The site on this ASCH domain-containing protein from an unclassified Arthrobacter posed a mixed problem: nonpolar side chains lay among charged residues and loop backbone. A binder had to cover the former while replacing the water it stripped from the latter. All structures and binding effects here were computed and would need confirming at the bench.

Target: MTYYTGSQAAAGQGGVLISIRTRFVRAILDGSKTFELRRKVPRHAAGLDIIVYSSGGDKAIVARAKVSEVATGTPEAIWNQFEIHLGVTRKEFDDYFLGAEVAHALKLENVTASQRPVPLTELRTDHGLEPPQSWRYLQADSYARLLATVNEDHSSH

Starting antibody Fv, numbered sequentially along each chain: VH: QVQLVESGGGVVQPGRSLRLSCAASGFTFSSYFMHWVRQAPGKGLEWVAVIFNGGIYKYYADSVKGRFTISRDNSKNTLYLQMNSLRAEDTAVYYCARNGGPGSVQSNYFAIWGQGTMVTVSS VL: DIQMTQSPSTLSASVGDRVTITCRASQSINNLLAWYQQKPGKAPKLLIYKASTLQSGVPLRFSGSGSGTEFTLTISSLQPDDFATYYCQQLKIPLTFGQGTKVEIK

Predicted structure:
């Protein structure tokens, strides 16, 4: 059974730092993956701005986006409705949701590649942030500072 | 005035290499994805490659993967295409084109094109 | 790869005619489609992006519609400047173009 439960919640001036494995970040960047999958999501996730940390290979912030919708249902219902937009194989999907009764699909819009990657070391030293295992809230001032770095133009140096 | 100017085309024998350049002006080059698109004589358009604004992410059409390398030098506002192991079917006008929006992953359409440079691969 | 099939391949029309060109994607691409006009010896000119948004400076007689897998470019009243070849293009990497539609004078 599939049902839609997303809402247009204002996230204020803050945002979310989200960790996504490099393989799936690549699918977001090539356009084959327009929905991000989670077992758990931030409260009022629809309408949130996100900054994407590519975990594993890249070890850097590489993109930002907006979560425009959140669909919630059983894993099978989410697969049946969104499979061509998930950027994952059926096996990858099943492995991720093994034992789960609920799945969330976060629709990503306004996806923008960072001007340059922001490496893990810079995230730690200049922003005092650790990448989350899944996601973490950023307060408005931390989000604004990080976003300015994400949009930094190297040629203006 | 936004402008893209390709150079480096010519006549080469199969198996040889050629390097194309695209000089950009009138916009913040380092903010945009850049593409190569080619057109064989009398044929349709074929996308060749893209390089993202930071120069890290690169993608290629299957027909050129492993033979062509896209690159950019943001300090010189220049896009490159290194073409190795050229084949007769690579004969085409090669255009550079700018992505529709700065850093935008969903804006792979082209309002800005160069004039093209001709590559002929024949024995 | 997402395949783009344009029809017709060639179209003969008179000035003033309503012209319709269709483009079909092998899988859903939502609204991620652009239309181009090309004249011999020239680079393509963007007409429409995101299926239905008219590029700045393009005459209002051009319009685009569709989503998912079926898309249409319409010229409401063909003008002499409109005899050209038209291409659709889907925007997901790897990018692909339709094979083109040549619009010729009848």
């Amino acid at each position: 059974m599939t049902y839609y439960t997303g809402s247009q919640a204002a996230a204020g001036q803050g945002g979310v730092l989200i960790s996504i494995r490099t393989r799936f970040v690549r699918a977001i960047l090539d356009g084959s993956k327009t929905f991000e999958l989670r077992r758990k999501v931030p409260r009022h996730a629809a309408g949130l701005d996100i900054i994407v940390y590519s975990s594993g290979g890249d070890k850097a912030i590489v993109a930002r986006a907006k979560v425009s919708e959140v669909a919630t249902g059983t894993p099978e219902a989410i697969w049946n409705q969104f499979e061509i937009h998930l950027g994952v194989t059926r096996k990858e999907f099943d492995d991720y949701f093994l034992g789960a009764e609920v799945a969330h699909a976060l629709k990503l819009e306004n996806v923008t590649a960072s001007q340059r990657p922001v490496p893990l070391t810079e995230l730690r030293t200049d922003h005092g942030l650790e990448p989350p295992q899944s996601w973490r809230y950023l307060q408005a001032d931390s989000y604004a500072r990080l976003l300015a770095t994400v949009n930094e133009d190297h040629s203006s140096h | 005035q936004v402008q893209l100017v390709e150079s480096g085309g010519g006549v080469v024998q199969p198996g040889r290499s050629l390097r194309l350049s695209c000089a950009a002006s009138g916009f913040t080059f380092s903010s945009y994805f850049m593409h190569w698109v080619r057109q064989a004589p009398g044929k349709g358009l074929e996308w060749v490659a893209v390089i993202f604004n930071g120069g890290i992410y690169k993608y290629y059409a299957d027909s050129v993967k492993g033979r062509f390398t896209i690159s950019r030098d943001n300090s010189k506002n220049t896009l490159y295409l290194q073409m190795n192991s050229l084949r007769a079917e690579d004969t085409a006008v090669y255009y550079c084109a700018r992505n529709g929006g700065p850093g935008s992953v969903q804006s792979n359409y082209f309002a800005i094109w160069g004039q093209g440079t001709m590559v002929t691969v024949s024995s | 790869d997402i395949q783009m099939t344009q029809s017709p391949s060639t179209l003969s029309a008179s000035v003033g005619d309503r012209v319709t060109i269709t483009c079909r994607a092998s899988q859903s691409i939502n609204n991620l489609l652009a239309w181009y006009q090309q004249k011999p010896g020239k680079a393509p000119k963007l007409l429409i992006y995101k299926a239905s948004t008219l590029q700045s400076g393009v005459p209002l007689r051009f319009s685009g519609s569709g989503s998912g897998t079926e898309f249409t470019l319409t010229i409401s009243s063909l003008q002499p400047d409109d005899f050209a070849t038209y291409y659709c293009q889907q925007l997901k990497i790897p990018l692909t173009f339709g094979q083109g539609t040549k619009v010729e004078i009848k």

## Mutant 1

Heavy-chain I56L came with light-chain I93Y. Ile56 had rested on target Pro117, while Ile93 shared a backbone hydrogen bond with target Asp30. Predicted binding weakened sharply against the starting design. No reliable pose emerged to show which swap mattered.

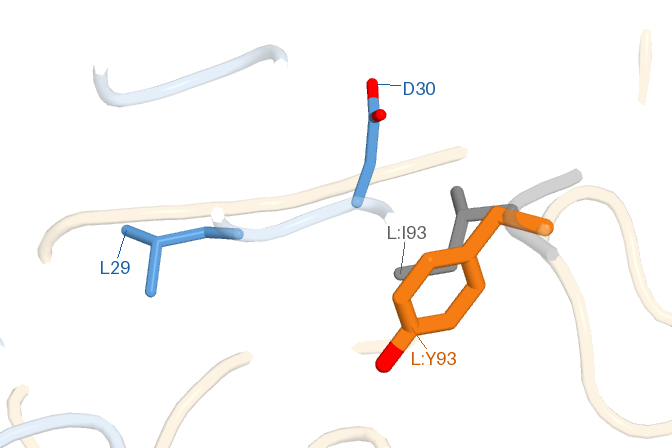
Light-chain I93Y near target Leu29 and Asp30, with the old side chain gray, the new one orange and target residues blue. Throughout, dashed lines are the polar contacts of just the one model drawn; the text counts only contacts that most of the models share.

## Mutant 2

Heavy-chain I56D/Y57H/S104T replaced Ile56, Tyr57 (against target Arg26 and Leu29, hydrogen-bonded to Asp58) and Ser104 (grazing target Val111). The interface was expected to become far weaker. The pose was uncertain, though an added carboxylate near target Asp58 may have been unwelcome.

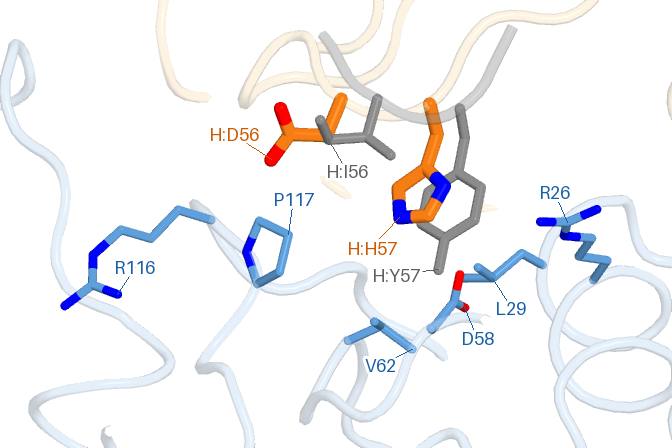
Heavy-chain I56D/Y57H with target Arg26, Leu29, Asp58 and Pro117.

## Mutant 3

Heavy-chain S30E/Y57W changed that same tyrosine and Ser30, which had hydrogen-bonded to target Asp153 and Ser155. The pair was computed to be strongly affinity-reducing. Without a dependable pose, crowding by tryptophan remained a guess.

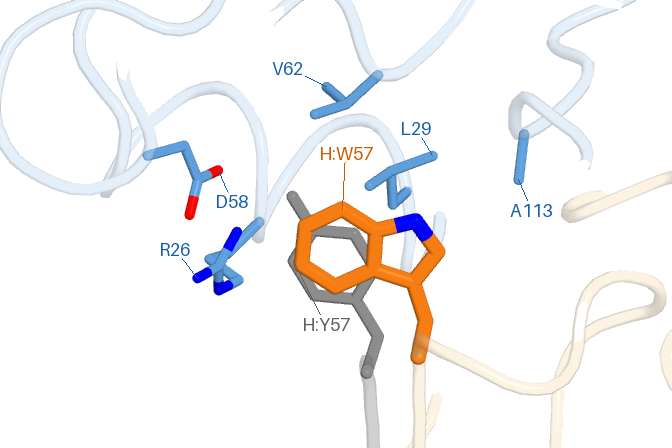
Heavy-chain Y57W with target Arg26, Leu29 and Asp58.

## Mutant 4

Heavy-chain S30Y/F33W/Y57E altered both positions again, plus Phe33, which had touched target Ala113. Relative to the working design, still the original, it was predicted to bind far worse. No convincing pose formed; glutamate may have sacrificed ring packing and repelled target Asp58.

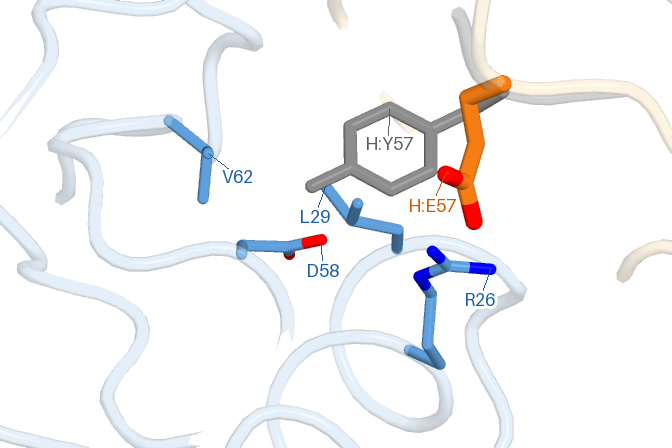
Heavy-chain Y57E, laid onto the earlier design's pose, with target Arg26, Leu29 and Asp58.

## Mutant 5

Heavy-chain G54N replaced a glycine that had only brushed target Gln115. Modelled binding was about as strong as in the working design, so the swap was dropped. Asn54 skimmed target Ser114 through Pro117, apparently too lightly to matter, and heavy-chain Tyr59 gained a hydrogen bond to target Arg26's backbone.

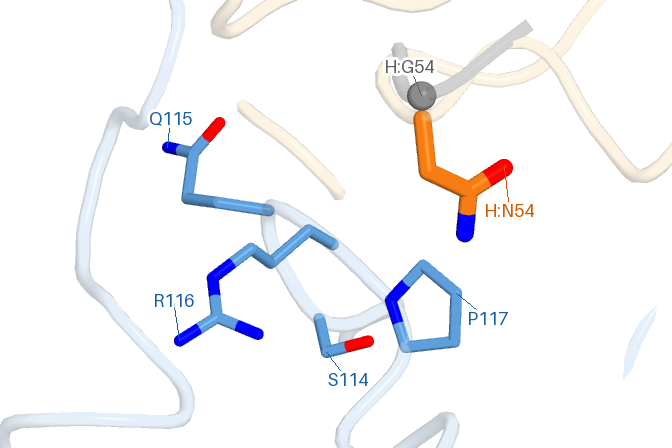
Heavy-chain G54N beside target Ser114 through Pro117.

## Mutant 6

Heavy-chain I56Y enlarged the residue lying against target Pro117. Predicted binding improved, making this the working design. Tyr56 covered target Arg116 as well as Pro117, and the broader packing probably outweighed heavy-chain Tyr57's lost hydrogen bond to target Asp58.

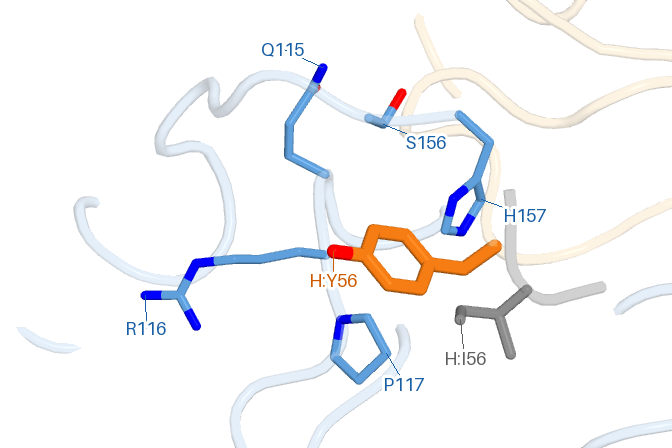
Heavy-chain I56Y with target Gln115, Arg116 and Pro117.

## Mutant 7

Heavy-chain Y56L/S104R took that ring off target Arg116 and Pro117 and replaced the serine near target Val111. The computed interface became neither clearly stronger nor weaker, and neither swap was kept. Leu56 retained Pro117, while Arg104 hardly reached Val111. Hydrogen bonds gained and lost elsewhere may have balanced out.

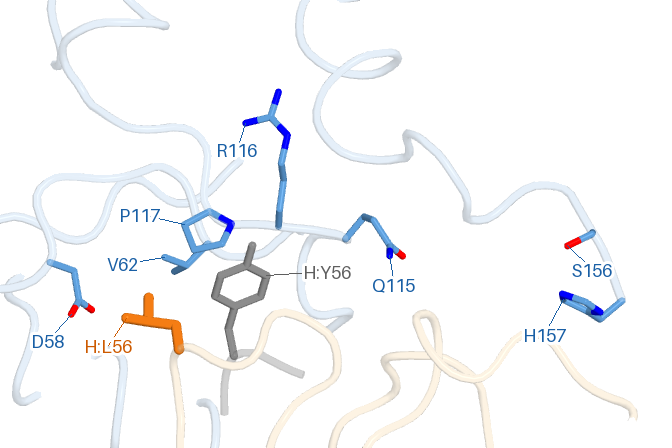
Heavy-chain Y56L with target Asp58, Arg116 and Pro117.

## Mutant 8

Heavy-chain V105A/Q106Y altered two backbone partners: Val105 had bonded to target Val111 while nestling against it and Leu29, and Gln106 had bonded to target Leu108. The prediction was a large loss of affinity. No trustworthy pose resulted, but alanine plausibly left that nonpolar patch underfilled.

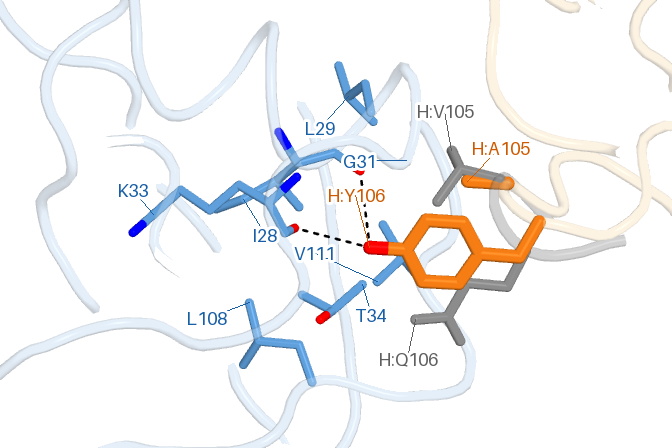
Heavy-chain V105A/Q106Y with target Leu29, Leu108 and Val111.

## Mutant 9

Heavy-chain N53Q/S104Q lengthened Asn53, hydrogen-bonded to target Gln115, and Ser104, at the fringe of target Val111. This mutant was predicted to bind better and became the working design. Gln53 bonded to the backbone of target Ala113 and Ser114 and lay against Gln115, while Gln104 bonded to target Thr112. Extra reach at either position could have been responsible.

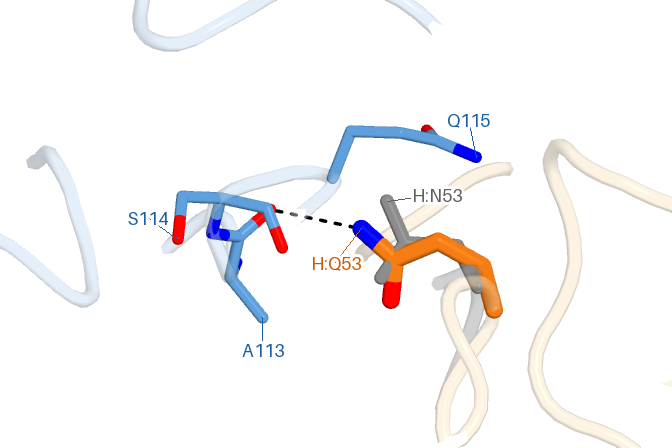
Heavy-chain N53Q with target Ala113, Ser114 and Gln115.

## Mutant 10

Light-chain K92R exchanged a lysine that had leaned on target Gly31. Modelled binding was about as strong as before, so lysine stayed. Arginine kept the same charge and contact, which likely explained the tie.

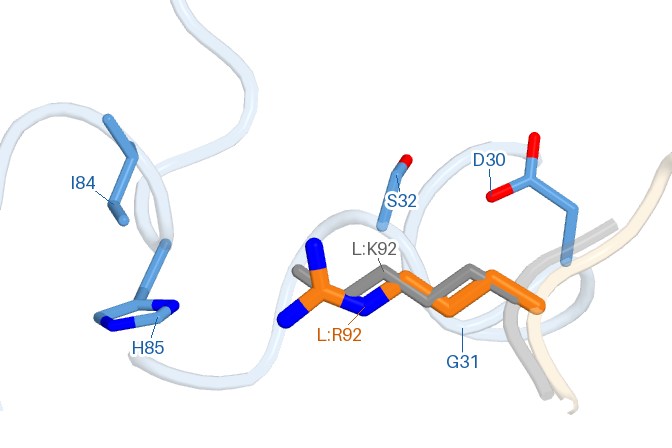
Light-chain K92R near target Asp30, Gly31 and Ser32.

## Mutant 11

Light-chain K92R returned with heavy-chain G103R, whose glycine had paired backbone to backbone with target Ala113. Predicted binding weakened relative to the working design. Arg103 kept that bond and touched target Thr112, and Arg92 reached target Ser32. Since K92R alone had been neutral, G103R was the likelier cause in this setting, although the contacts offered no clear reason.

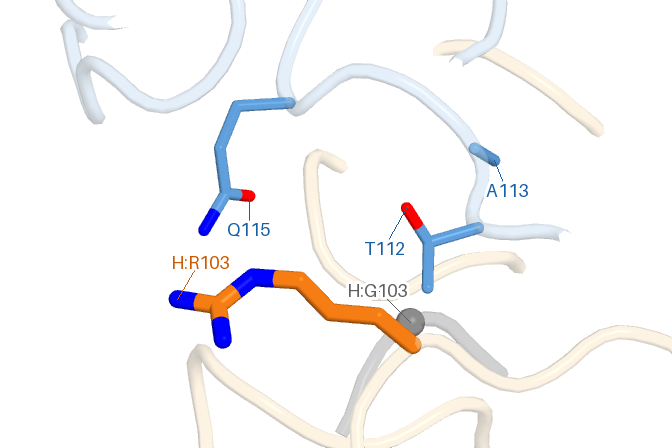
Heavy-chain G103R with target Thr112, Ala113 and Gln115.

## Mutant 12

Heavy-chain F33G/G54A removed the ring on target Ala113 and added a methyl beside target Gln115. The interface was expected to become much weaker. Gly33 made no lasting contact, Ala54 only grazed the target, and in the shifted pose heavy-chain Gln53 lost both bonds to the target backbone. The ring may have been bracing that arrangement.

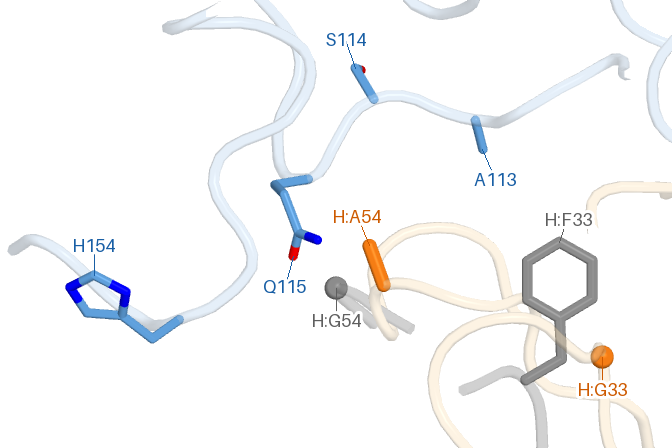
Heavy-chain F33G/G54A with target Ala113, Ser114 and Gln115.

## Mutant 13

Heavy-chain Q53N/G54N/G103R changed three residues along one target loop: Gln53 had bonded to its Ala113 and Ser114, Gly54 had brushed Gln115, and Gly103 had bonded to Ala113. The combination was computed to be affinity-enhancing and became the working design.

Asn53 hydrogen-bonded to the backbone of target Ser114 and Gln115. Asn54 also bonded to Gln115's backbone and pressed against target Arg116 and Pro117. Arg103 kept its backbone pairing and added hydrogen bonds to target Ala113, Gln115 and Asn151. Neither G54N nor G103R had helped earlier, so the swaps probably cooperated, perhaps because the shorter Asn53 left arginine room.

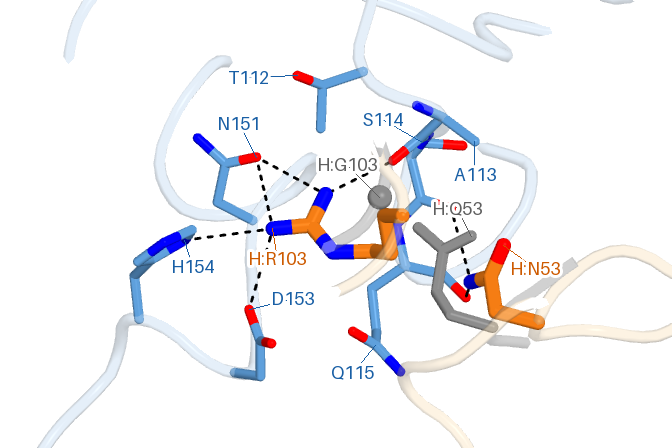
Heavy-chain Q53N/G103R with target Ala113, Ser114, Gln115 and Asn151.

## Mutant 14

Heavy-chain S31R/F52W/Y57F replaced Ser31 (hydrogen-bonded to target Gln115), Phe52 (on target Leu29 and Ala113) and Tyr57 (again bonded to target Asp58). It was predicted to bind far worse than the working design. Trp52 kept both contacts, but Arg31 and Phe57 lost those hydrogen bonds, and heavy-chain Asn53, Asn54 and Tyr59 lost bonds to the target backbone. Ring packing apparently could not compensate.

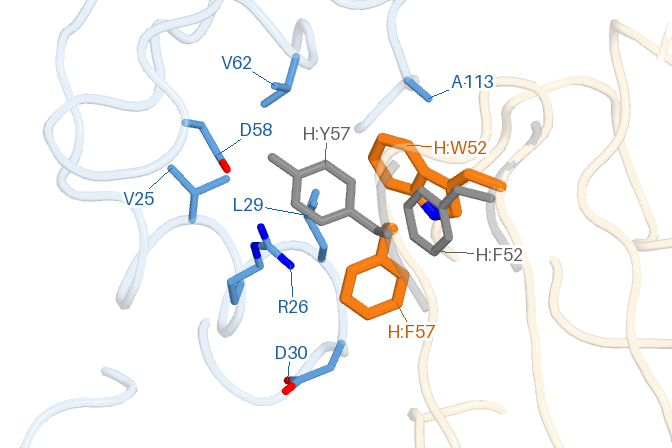
Heavy-chain F52W/Y57F with target Arg26, Leu29, Asp58 and Ala113.

## Mutant 15

Heavy-chain F33M/F52V and light-chain I93L replaced the rings over target Ala113 and Leu29 and the isoleucine on target Asp30. Modelled binding was much weaker than in the working design. No pose was credible, so the loss of aromatic cover was only a possible explanation.

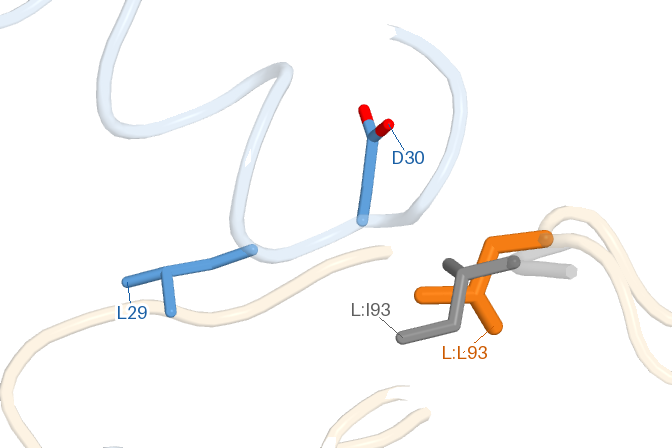
Light-chain I93L near target Leu29 and Asp30.

## What the predictions favored

Mutant 13 was the overall best, predicted to bind far better than the start. It carried heavy-chain G54N/I56Y/G103R/S104Q, with position 53 back at asparagine.

Final sequence: VH: QVQLVESGGGVVQPGRSLRLSCAASGFTFSSYFMHWVRQAPGKGLEWVAVIFNNGYYKYYADSVKGRFTISRDNSKNTLYLQMNSLRAEDTAVYYCARNGGPRQVQSNYFAIWGQGTMVTVSS VL: DIQMTQSPSTLSASVGDRVTITCRASQSINNLLAWYQQKPGKAPKLLIYKASTLQSGVPLRFSGSGSGTEFTLTISSLQPDDFATYYCQQLKIPLTFGQGTKVEIK

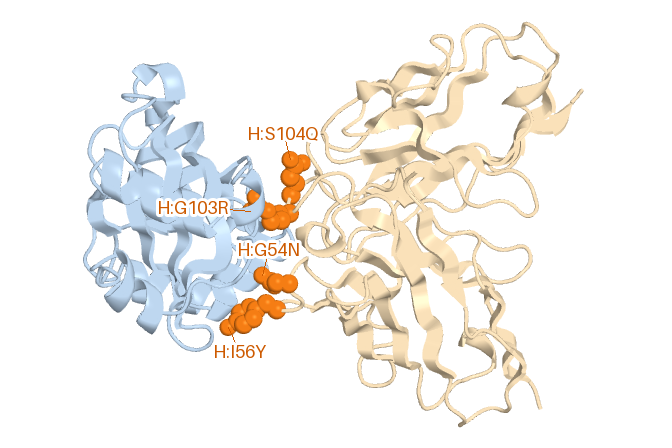
The final complex, with the target pale blue, the binder pale orange and side chains differing from the start as orange spheres.

The predictions favored nonpolar cover over target Leu29, Val111 and Ala113, supplied by heavy-chain Phe33, Phe52 and Val105. Heavy-chain tyrosines at 56, 57 and 59 combined packing with hydrogen bonds around target Arg26, Asp58 and Pro117, although leucine at 56 was tolerated in one mutant. Along target Thr112 through Pro117, the preference was for hydrogen-bonding side chains, with heavy-chain Asn53, Asn54 and Arg103 taken as a set.

The changes to avoid were introducing heavy-chain Arg103 without those asparagines, shrinking the nonpolar cover, and replacing heavy-chain Tyr57 or light-chain Ile93. Every mutant that did so was predicted to bind worse, though each carried other swaps that could have shared the blame.